Researcher: The target is RraA from Sphingomonas adhaesiva, a protein named as a regulator of the RNA-cutting enzyme ribonuclease E. The sequence used here may be one domain of it: MSVPESIATSTADLFDADPSGVAVCALPFIDYGGRARFRGPCSTLVASDDPSAIAQAVSEPGEGRVLVIDGLAVADCACLGDMLGRRAVDNGWAGVVVAGLVRDSAALAALPLGVRALGTTARRPFGRDGGAARDVSVNLGGVTFEPGLTVVADEDAVIALRRSETDRCRP
The binder is a minibinder of 69 residues, and it starts as: SIERELEAAGLEPVEEEEDGRRYLVYRFNKKSPRERKLLVKLMIFLYKNGIDFSVTLENGEYILRYPVN

A model of the two together, with the target as the first chain:
């Protein structure tokens, strides 16, 4: 990526430049974070109703990555709140994209973190261990998120940039 | 009760058939906050009941489709 972050290409412009190379996630994401625009290589998580997996993921060095979470198993409970959001910031994550709910939305909006989610709730999960899977393919809104794909989010969309064969052939 | 909420919002599924399998299809207006919330509620309901589903976006509508029988 040679484009400076301050003038980074929008999701709409990325699509127009290469429609077949851009996968647009067809879910009604809402911006809950303090960064309306964010991007980075994705790390993926299929969450369970045991909150430890999300906590573990955001405790790892983020390295400017975007954590993409399939949170449907968390059901009507929050996948992320202010404590885990702050942890993601402290560990250098660029953002979190959650197919699921969040809480503490006012606090999340004050964080220098991208957050996309499908709504809010006051509830947190109390679930049992097991069921979560890290760095597997995550299928959301017609998009297959593979670990390492570049995810871009802005006011218009959450997209993934498809790999080219050249990008997959490293010397 | 998600069926009652959908009905109260005027959202009725259309039945489709593909390769001998029946599907229900709901359409949700992207610009309607009420309909977006119902989409999310239905997704959670289907997941909790072990029902696979797909969501696509066409002509300003989210299209949620799942098998029945």
Where does it sit, and what holds it there?

Modeller: Every structure and every binding outcome here is a computer prediction; none is a measurement. The modelled site is mostly loops: A26, L27 and P28; then D70 through A75; then G100 and L101, L118, and G141 and G142. It is largely small and greasy, with little charge. The binder covers it with helix 2 and a strand region. From helix 2, R36 and L39 lie on target P28, V40 on L118, M43 on L27 and L72, I44 and K48 on A75, and Y47 on L72 and A73. F53, in a loop, meets L72. From the strands, V55 touches L27, L57 touches A26, and Y62 spans A26, L27 and P28.

Researcher: The first candidate carries two edits in helix 2, L to W at position 39 and Y to L at position 47. How does it compare with the starting design?

Modeller: The pair is predicted to impair binding, so the starting design remains the incumbent. Before the edits, L39 rests on target P28 and Y47 covers L72 and A73. Afterwards the model gives no placement reliable enough to read contacts from. One edit enlarges a side chain and the other shrinks one, and this candidate cannot say which does the harm.

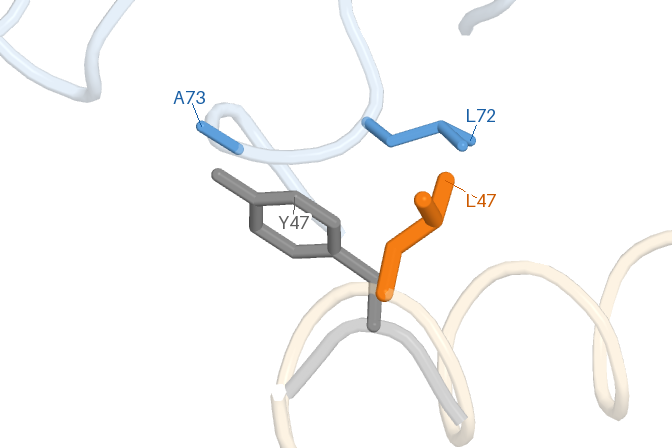
Close-up of Y to L at position 47, laid onto the earlier design's pose, with the old side chain gray, the new one orange and target residues L72 and A73 blue. The close-ups each come from a single predicted structure, whose polar contacts are dashed; the text counts only contacts that most of the models share.

Researcher: Next is R to K at position 65, on strand 4. What does that do?

Modeller: It is predicted to be neutral, and the incumbent stays. Neither R65 nor K65 has a lasting contact with the target. The edit also keeps the positive charge, so a flat result is unsurprising.

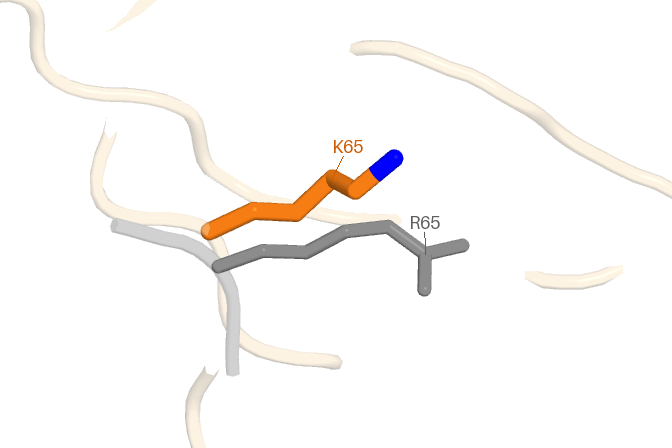
Close-up of R to K at position 65, with no target residue near enough to be drawn.

Researcher: The next candidate has V to K at position 55, on strand 3. V55 touches the target directly, so what happens?

Modeller: The edit is computed to be unfavorable, and it is not carried forward. V55 is a small, greasy side chain against target L27. With lysine there, the predicted pose is no longer dependable. A likely reason is that a charged group gains nothing from a leucine and pays a cost for leaving water.

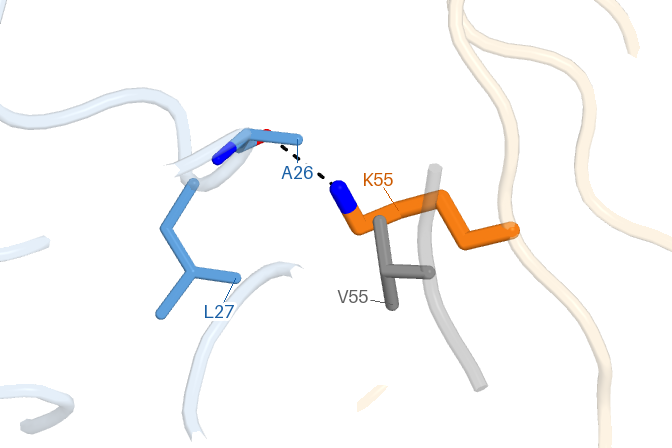
Close-up of V to K at position 55, with target residues A26 and L27.

Researcher: Now Y to L at position 47, this time without any edit at position 39.

Modeller: Alone, it is still predicted to destabilize the complex, and the incumbent holds. Y47 lies over target L72 and A73, and the leucine version has no trustworthy pose. Leucine is greasy but much shorter than tyrosine, so it may cover less of that surface. This shows that the edit at 47 is harmful by itself, while L to W at position 39 remains unjudged.

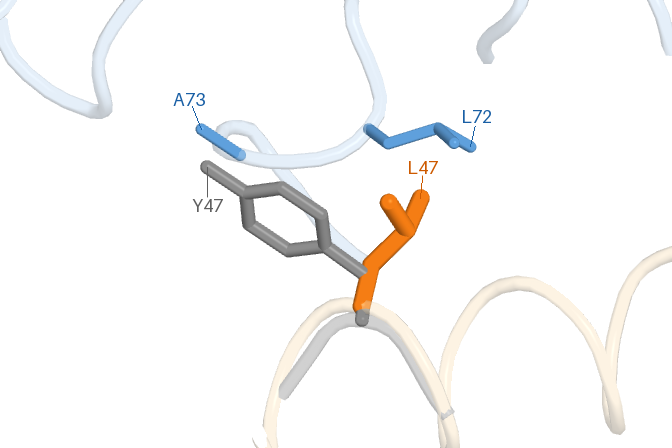
Close-up of Y to L at position 47 as a single edit, laid onto the earlier design's pose, with target residues L72 and A73.

Researcher: What about L to E at position 11, in a loop?

Modeller: No real change: the edit is predicted to be neutral, and the incumbent stays. Position 11 has no steady contact with the target before or after. Swapping a greasy side chain for a charged one matters little to the interface when it lies outside it.

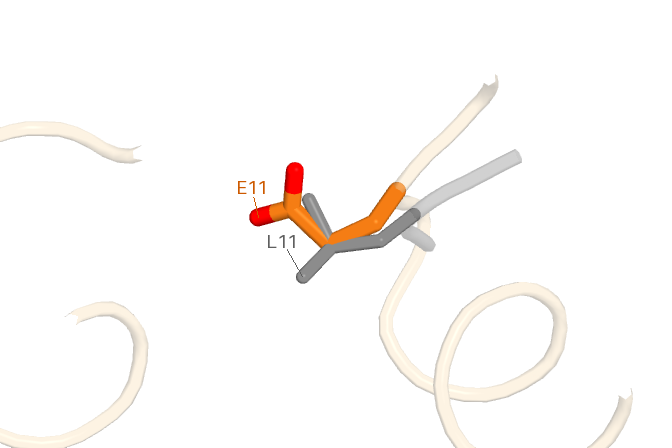
Close-up of L to E at position 11, with no target residue near enough to be drawn.

Researcher: The next candidate combines V to E at position 40, on helix 2, with V to I at position 55, on strand 3.

Modeller: Together they are predicted to be deleterious, and the incumbent is kept. V40 sits against target L118 and V55 against L27; with both edits, neither contact can be read confidently. Placing a negative charge against a leucine is a plausible cause, but the milder change at 55 comes with it, so the blame cannot be divided.

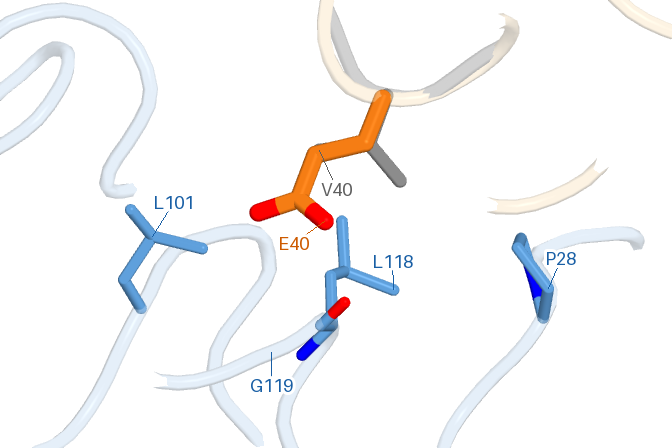
Close-up of V to E at position 40, laid onto the earlier design's pose, with target residues P28, L101, L118 and G119.

Researcher: Then E to R at position 5, on helix 1, together with I to F at position 44, on helix 2.

Modeller: This pair is predicted to improve binding and becomes the new incumbent. Position 5 has no steady target contact either way. At 44, isoleucine touches only target A75, whereas phenylalanine reaches L72, A75 and L101. The larger aromatic face probably covers more of this greasy patch, though the pair alone does not prove that F44 earns the gain.

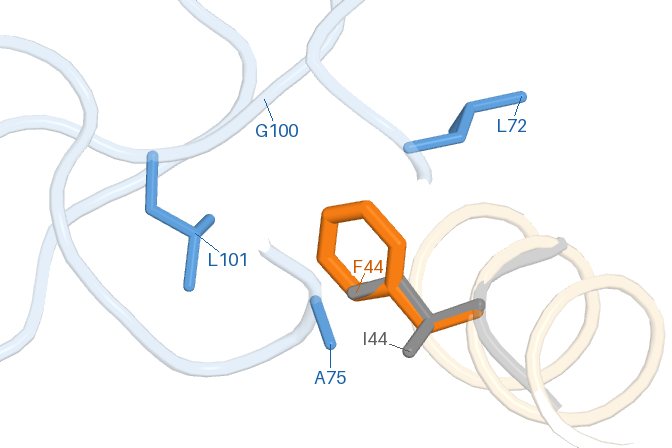
Close-up of I to F at position 44, with target residues L72, A75, G100 and L101.

Researcher: With F44 in the incumbent, the next candidate makes F to L at position 44. Does a smaller greasy side chain serve as well?

Modeller: It does not: the edit is predicted to be strongly deleterious, and F44 stays. The contacts with target L72, A75 and L101 give way to a pose the model cannot place with confidence. Leucine is also greasy, so greasiness alone seems insufficient; the size and flat ring of phenylalanine likely matter.

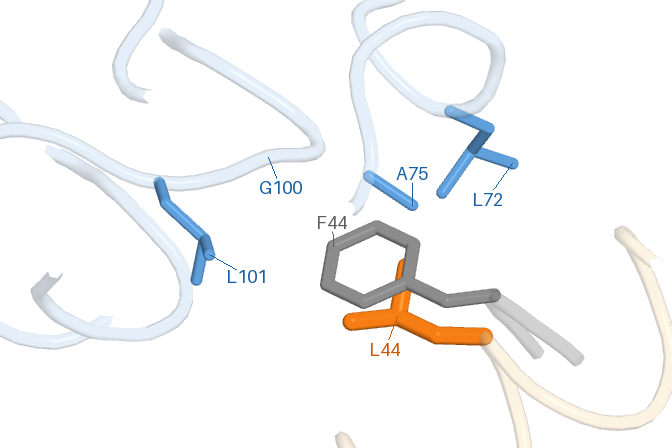
Close-up of F to L at position 44, with target residues L72, A75, G100 and L101.

Researcher: Next, L to M at position 39 with F to L at position 53, the loop residue near target L72.

Modeller: The combination is computed to be unfavorable, and the incumbent is unchanged. M39 still rests on target P28, as L39 does. F53 has only a marginal touch on L72, and L53 has no lasting one. Elsewhere, M43 picks up L72 while V55 lets go of L27. Losing the V55 contact may contribute, but neither edit can be singled out.

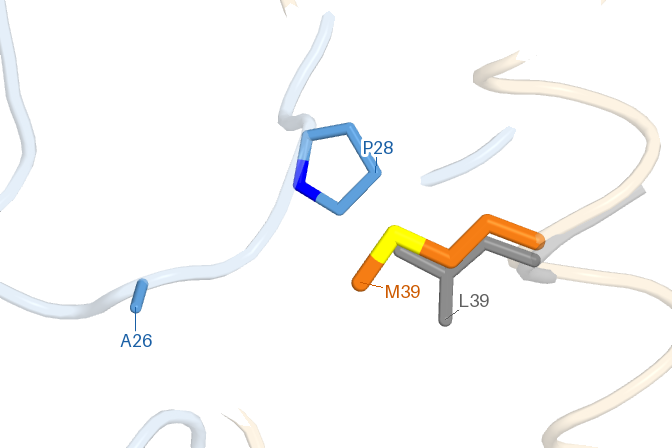
Close-up of L to M at position 39, with target residues A26 and P28.

Researcher: The next candidate has F to K at position 44 and Y to L at position 62, on strand 4.

Modeller: Binding is predicted to be impaired, so both edits are dropped. K44 exchanges the greasy contacts of F44 for hydrogen bonds to the backbone of target V74 and A75 and a salt bridge with D76. L62 keeps P28 but gives up A26 and L27, which Y62 also covers. The new polar contacts apparently do not repay the lost greasy surface, though the two edits' shares are unknown.

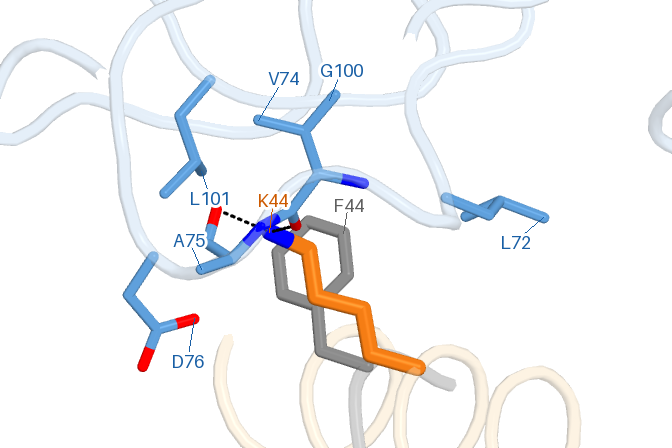
Close-up of F to K at position 44, with target residues L72, V74, A75, D76, G100 and L101.

Researcher: Now F to M at position 44 with L to N at position 57, on strand 3.

Modeller: These edits are predicted to destabilize the complex, and the incumbent stands. M44 keeps target A75 and L101 but loses L72. N57 only grazes A26, where L57 has a firmer contact, and Y62 also lets go of A26. Less greasy coverage is a reasonable explanation, without showing which edit costs more.

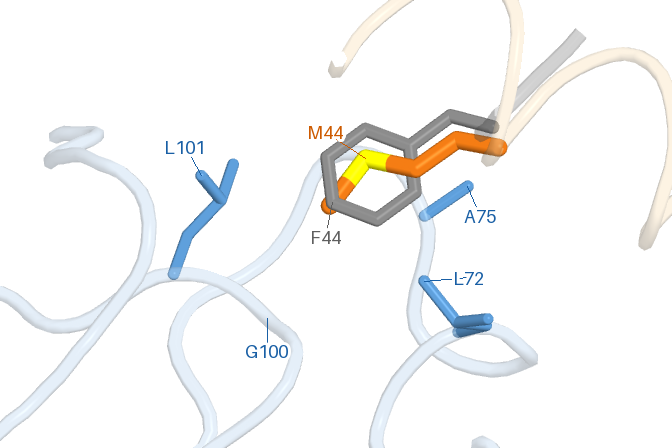
Close-up of F to M at position 44, with target residues L72, A75, G100 and L101.

Researcher: Position 57 appears again, now as L to E, paired with R to K at position 65.

Modeller: This candidate is predicted to be beneficial and becomes the new incumbent. The contacts at 57 do not explain it: L57 rests on target A26, while E57 only skims V24 and A26. Y62 gains a side-chain hydrogen bond to the backbone of L27, which may help, while F44 loses its contact with L101. R to K at position 65 is neutral alone in the starting design, which points toward the edit at 57, but the pair is not separated in this background.

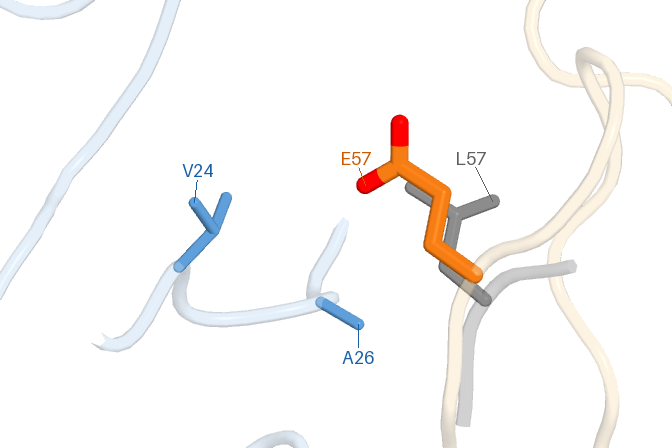
Close-up of L to E at position 57, with target residues V24 and A26.

Researcher: Next come F to H at position 44 and V to E at position 55.

Modeller: The pair is predicted to be strongly deleterious, and the incumbent is retained. F44 covers target L72 and A75; V55 touches L27 and shares a backbone-to-backbone hydrogen bond with G142. None of this can be read confidently after the edits. Both bring polarity to greasy contacts, a likely problem, but their effects remain joined.

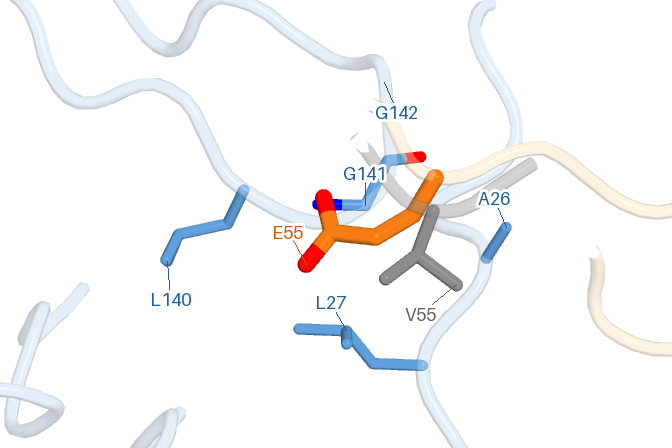
Close-up of V to E at position 55, with target residues A26, L27, L140, G141 and G142.

Researcher: Then V to A at position 40, as a single edit.

Modeller: It is computed to be highly unfavorable, so V40 remains. Valine sits against target L118, and with alanine the model no longer offers a reliable pose. Alanine is smaller and probably leaves that contact underfilled.

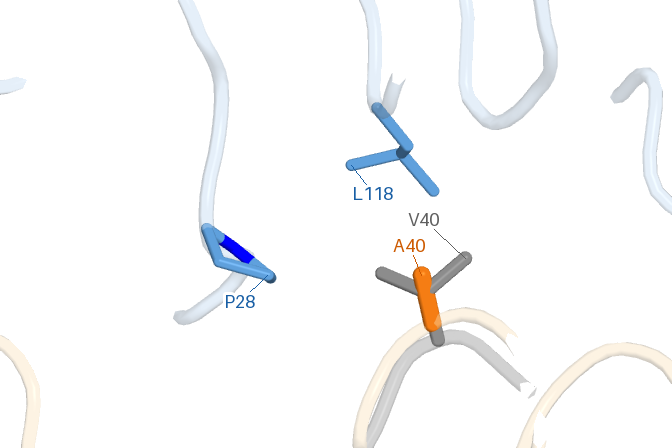
Close-up of V to A at position 40, with target residues P28 and L118.

Researcher: And the larger option, V to L at position 40, with T to Y at position 56 on strand 3?

Modeller: This too is predicted to impair binding severely, and the incumbent is not replaced. The listed contacts do not show why: L40 still meets target L118, and Y56 grazes A26 just as T56 does. Extra bulk at either position may fit poorly, but that is only a possibility.

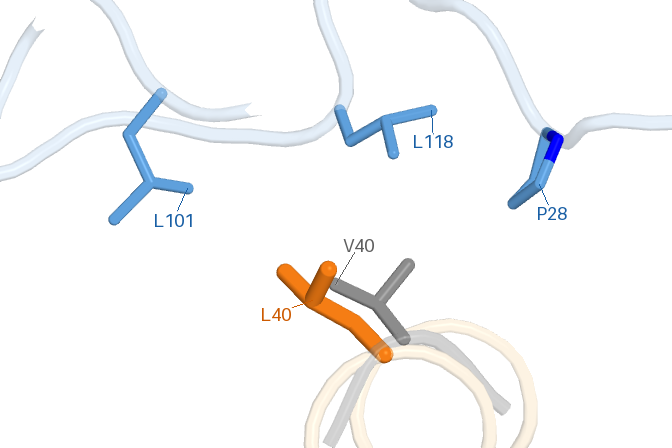
Close-up of V to L at position 40, with target residues P28, L101 and L118.

Researcher: Last, position 47 returns with Y to K. What does lysine do there?

Modeller: The edit is predicted to stabilize the complex, and the candidate becomes the incumbent. K47 keeps the same target contacts as Y47, with L72 and A73. Lysine's long chain can plausibly lie along them while its charged end stays in water, something the shorter leucine cannot offer.

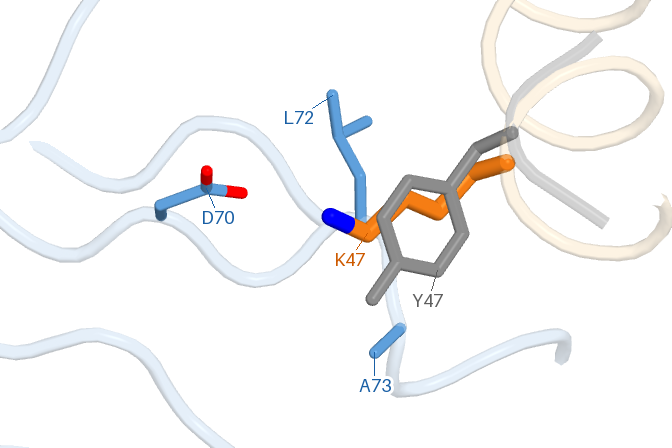
Close-up of Y to K at position 47, with target residues D70, L72 and A73.

Researcher: Which design finishes best, and how does it differ from the start?

Modeller: The last incumbent does, and it is predicted to bind far better than the starting design. It carries E to R at position 5, I to F at 44, Y to K at 47, L to E at 57 and R to K at 65. Its predicted interface is confident, with F44 meeting target L72, A75, G100 and L101. The final sequence is: SIERRLEAAGLEPVEEEEDGRRYLVYRFNKKSPRERKLLVKLMFFLKKNGIDFSVTEENGEYILKYPVN

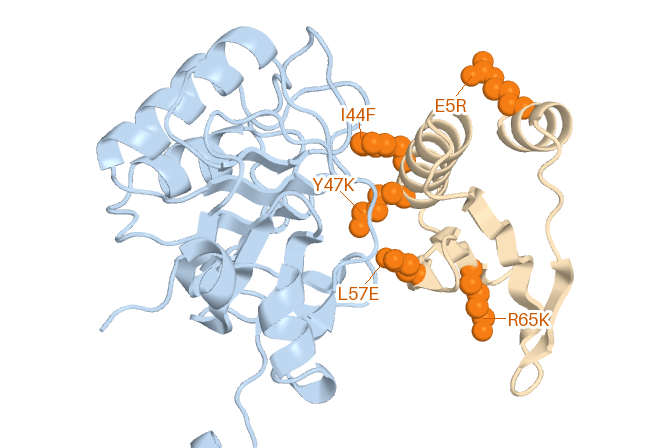
The whole final complex, with the target pale blue, the binder pale orange and the side chains that differ from the start shown as orange spheres.

Researcher: What does this target want from a binder?

Modeller: The predictions favor a greasy core with polar groups allowed at selected places. Position 44 carries much of it and wants phenylalanine: leucine fails alone, while lysine, methionine and histidine fail in company with other edits. Position 40 favors valine against L118; alanine is too little, and leucine fares badly alongside T to Y at 56. Position 55 also favors valine, since lysine there is unfavorable, though isoleucine and glutamate are tested only in pairs.

At 47, the side chain should be long enough to cover L72 and A73; tyrosine works, lysine is predicted to work better, and leucine does worse. Position 57 appears to tolerate glutamate, perhaps even to prefer it, despite a weak contact. Keeping Y62 across A26, L27 and P28 looks sensible, as does keeping L39 on P28 and F53 by L72, but no single edit tests those three.

What to avoid is charge pressed against L27, trimmed side chains at 40 and 44, and the assumption that a retained contact or a new salt bridge guarantees a gain. Edits away from the interface, such as those at 11 and 65, are predicted to change little by themselves.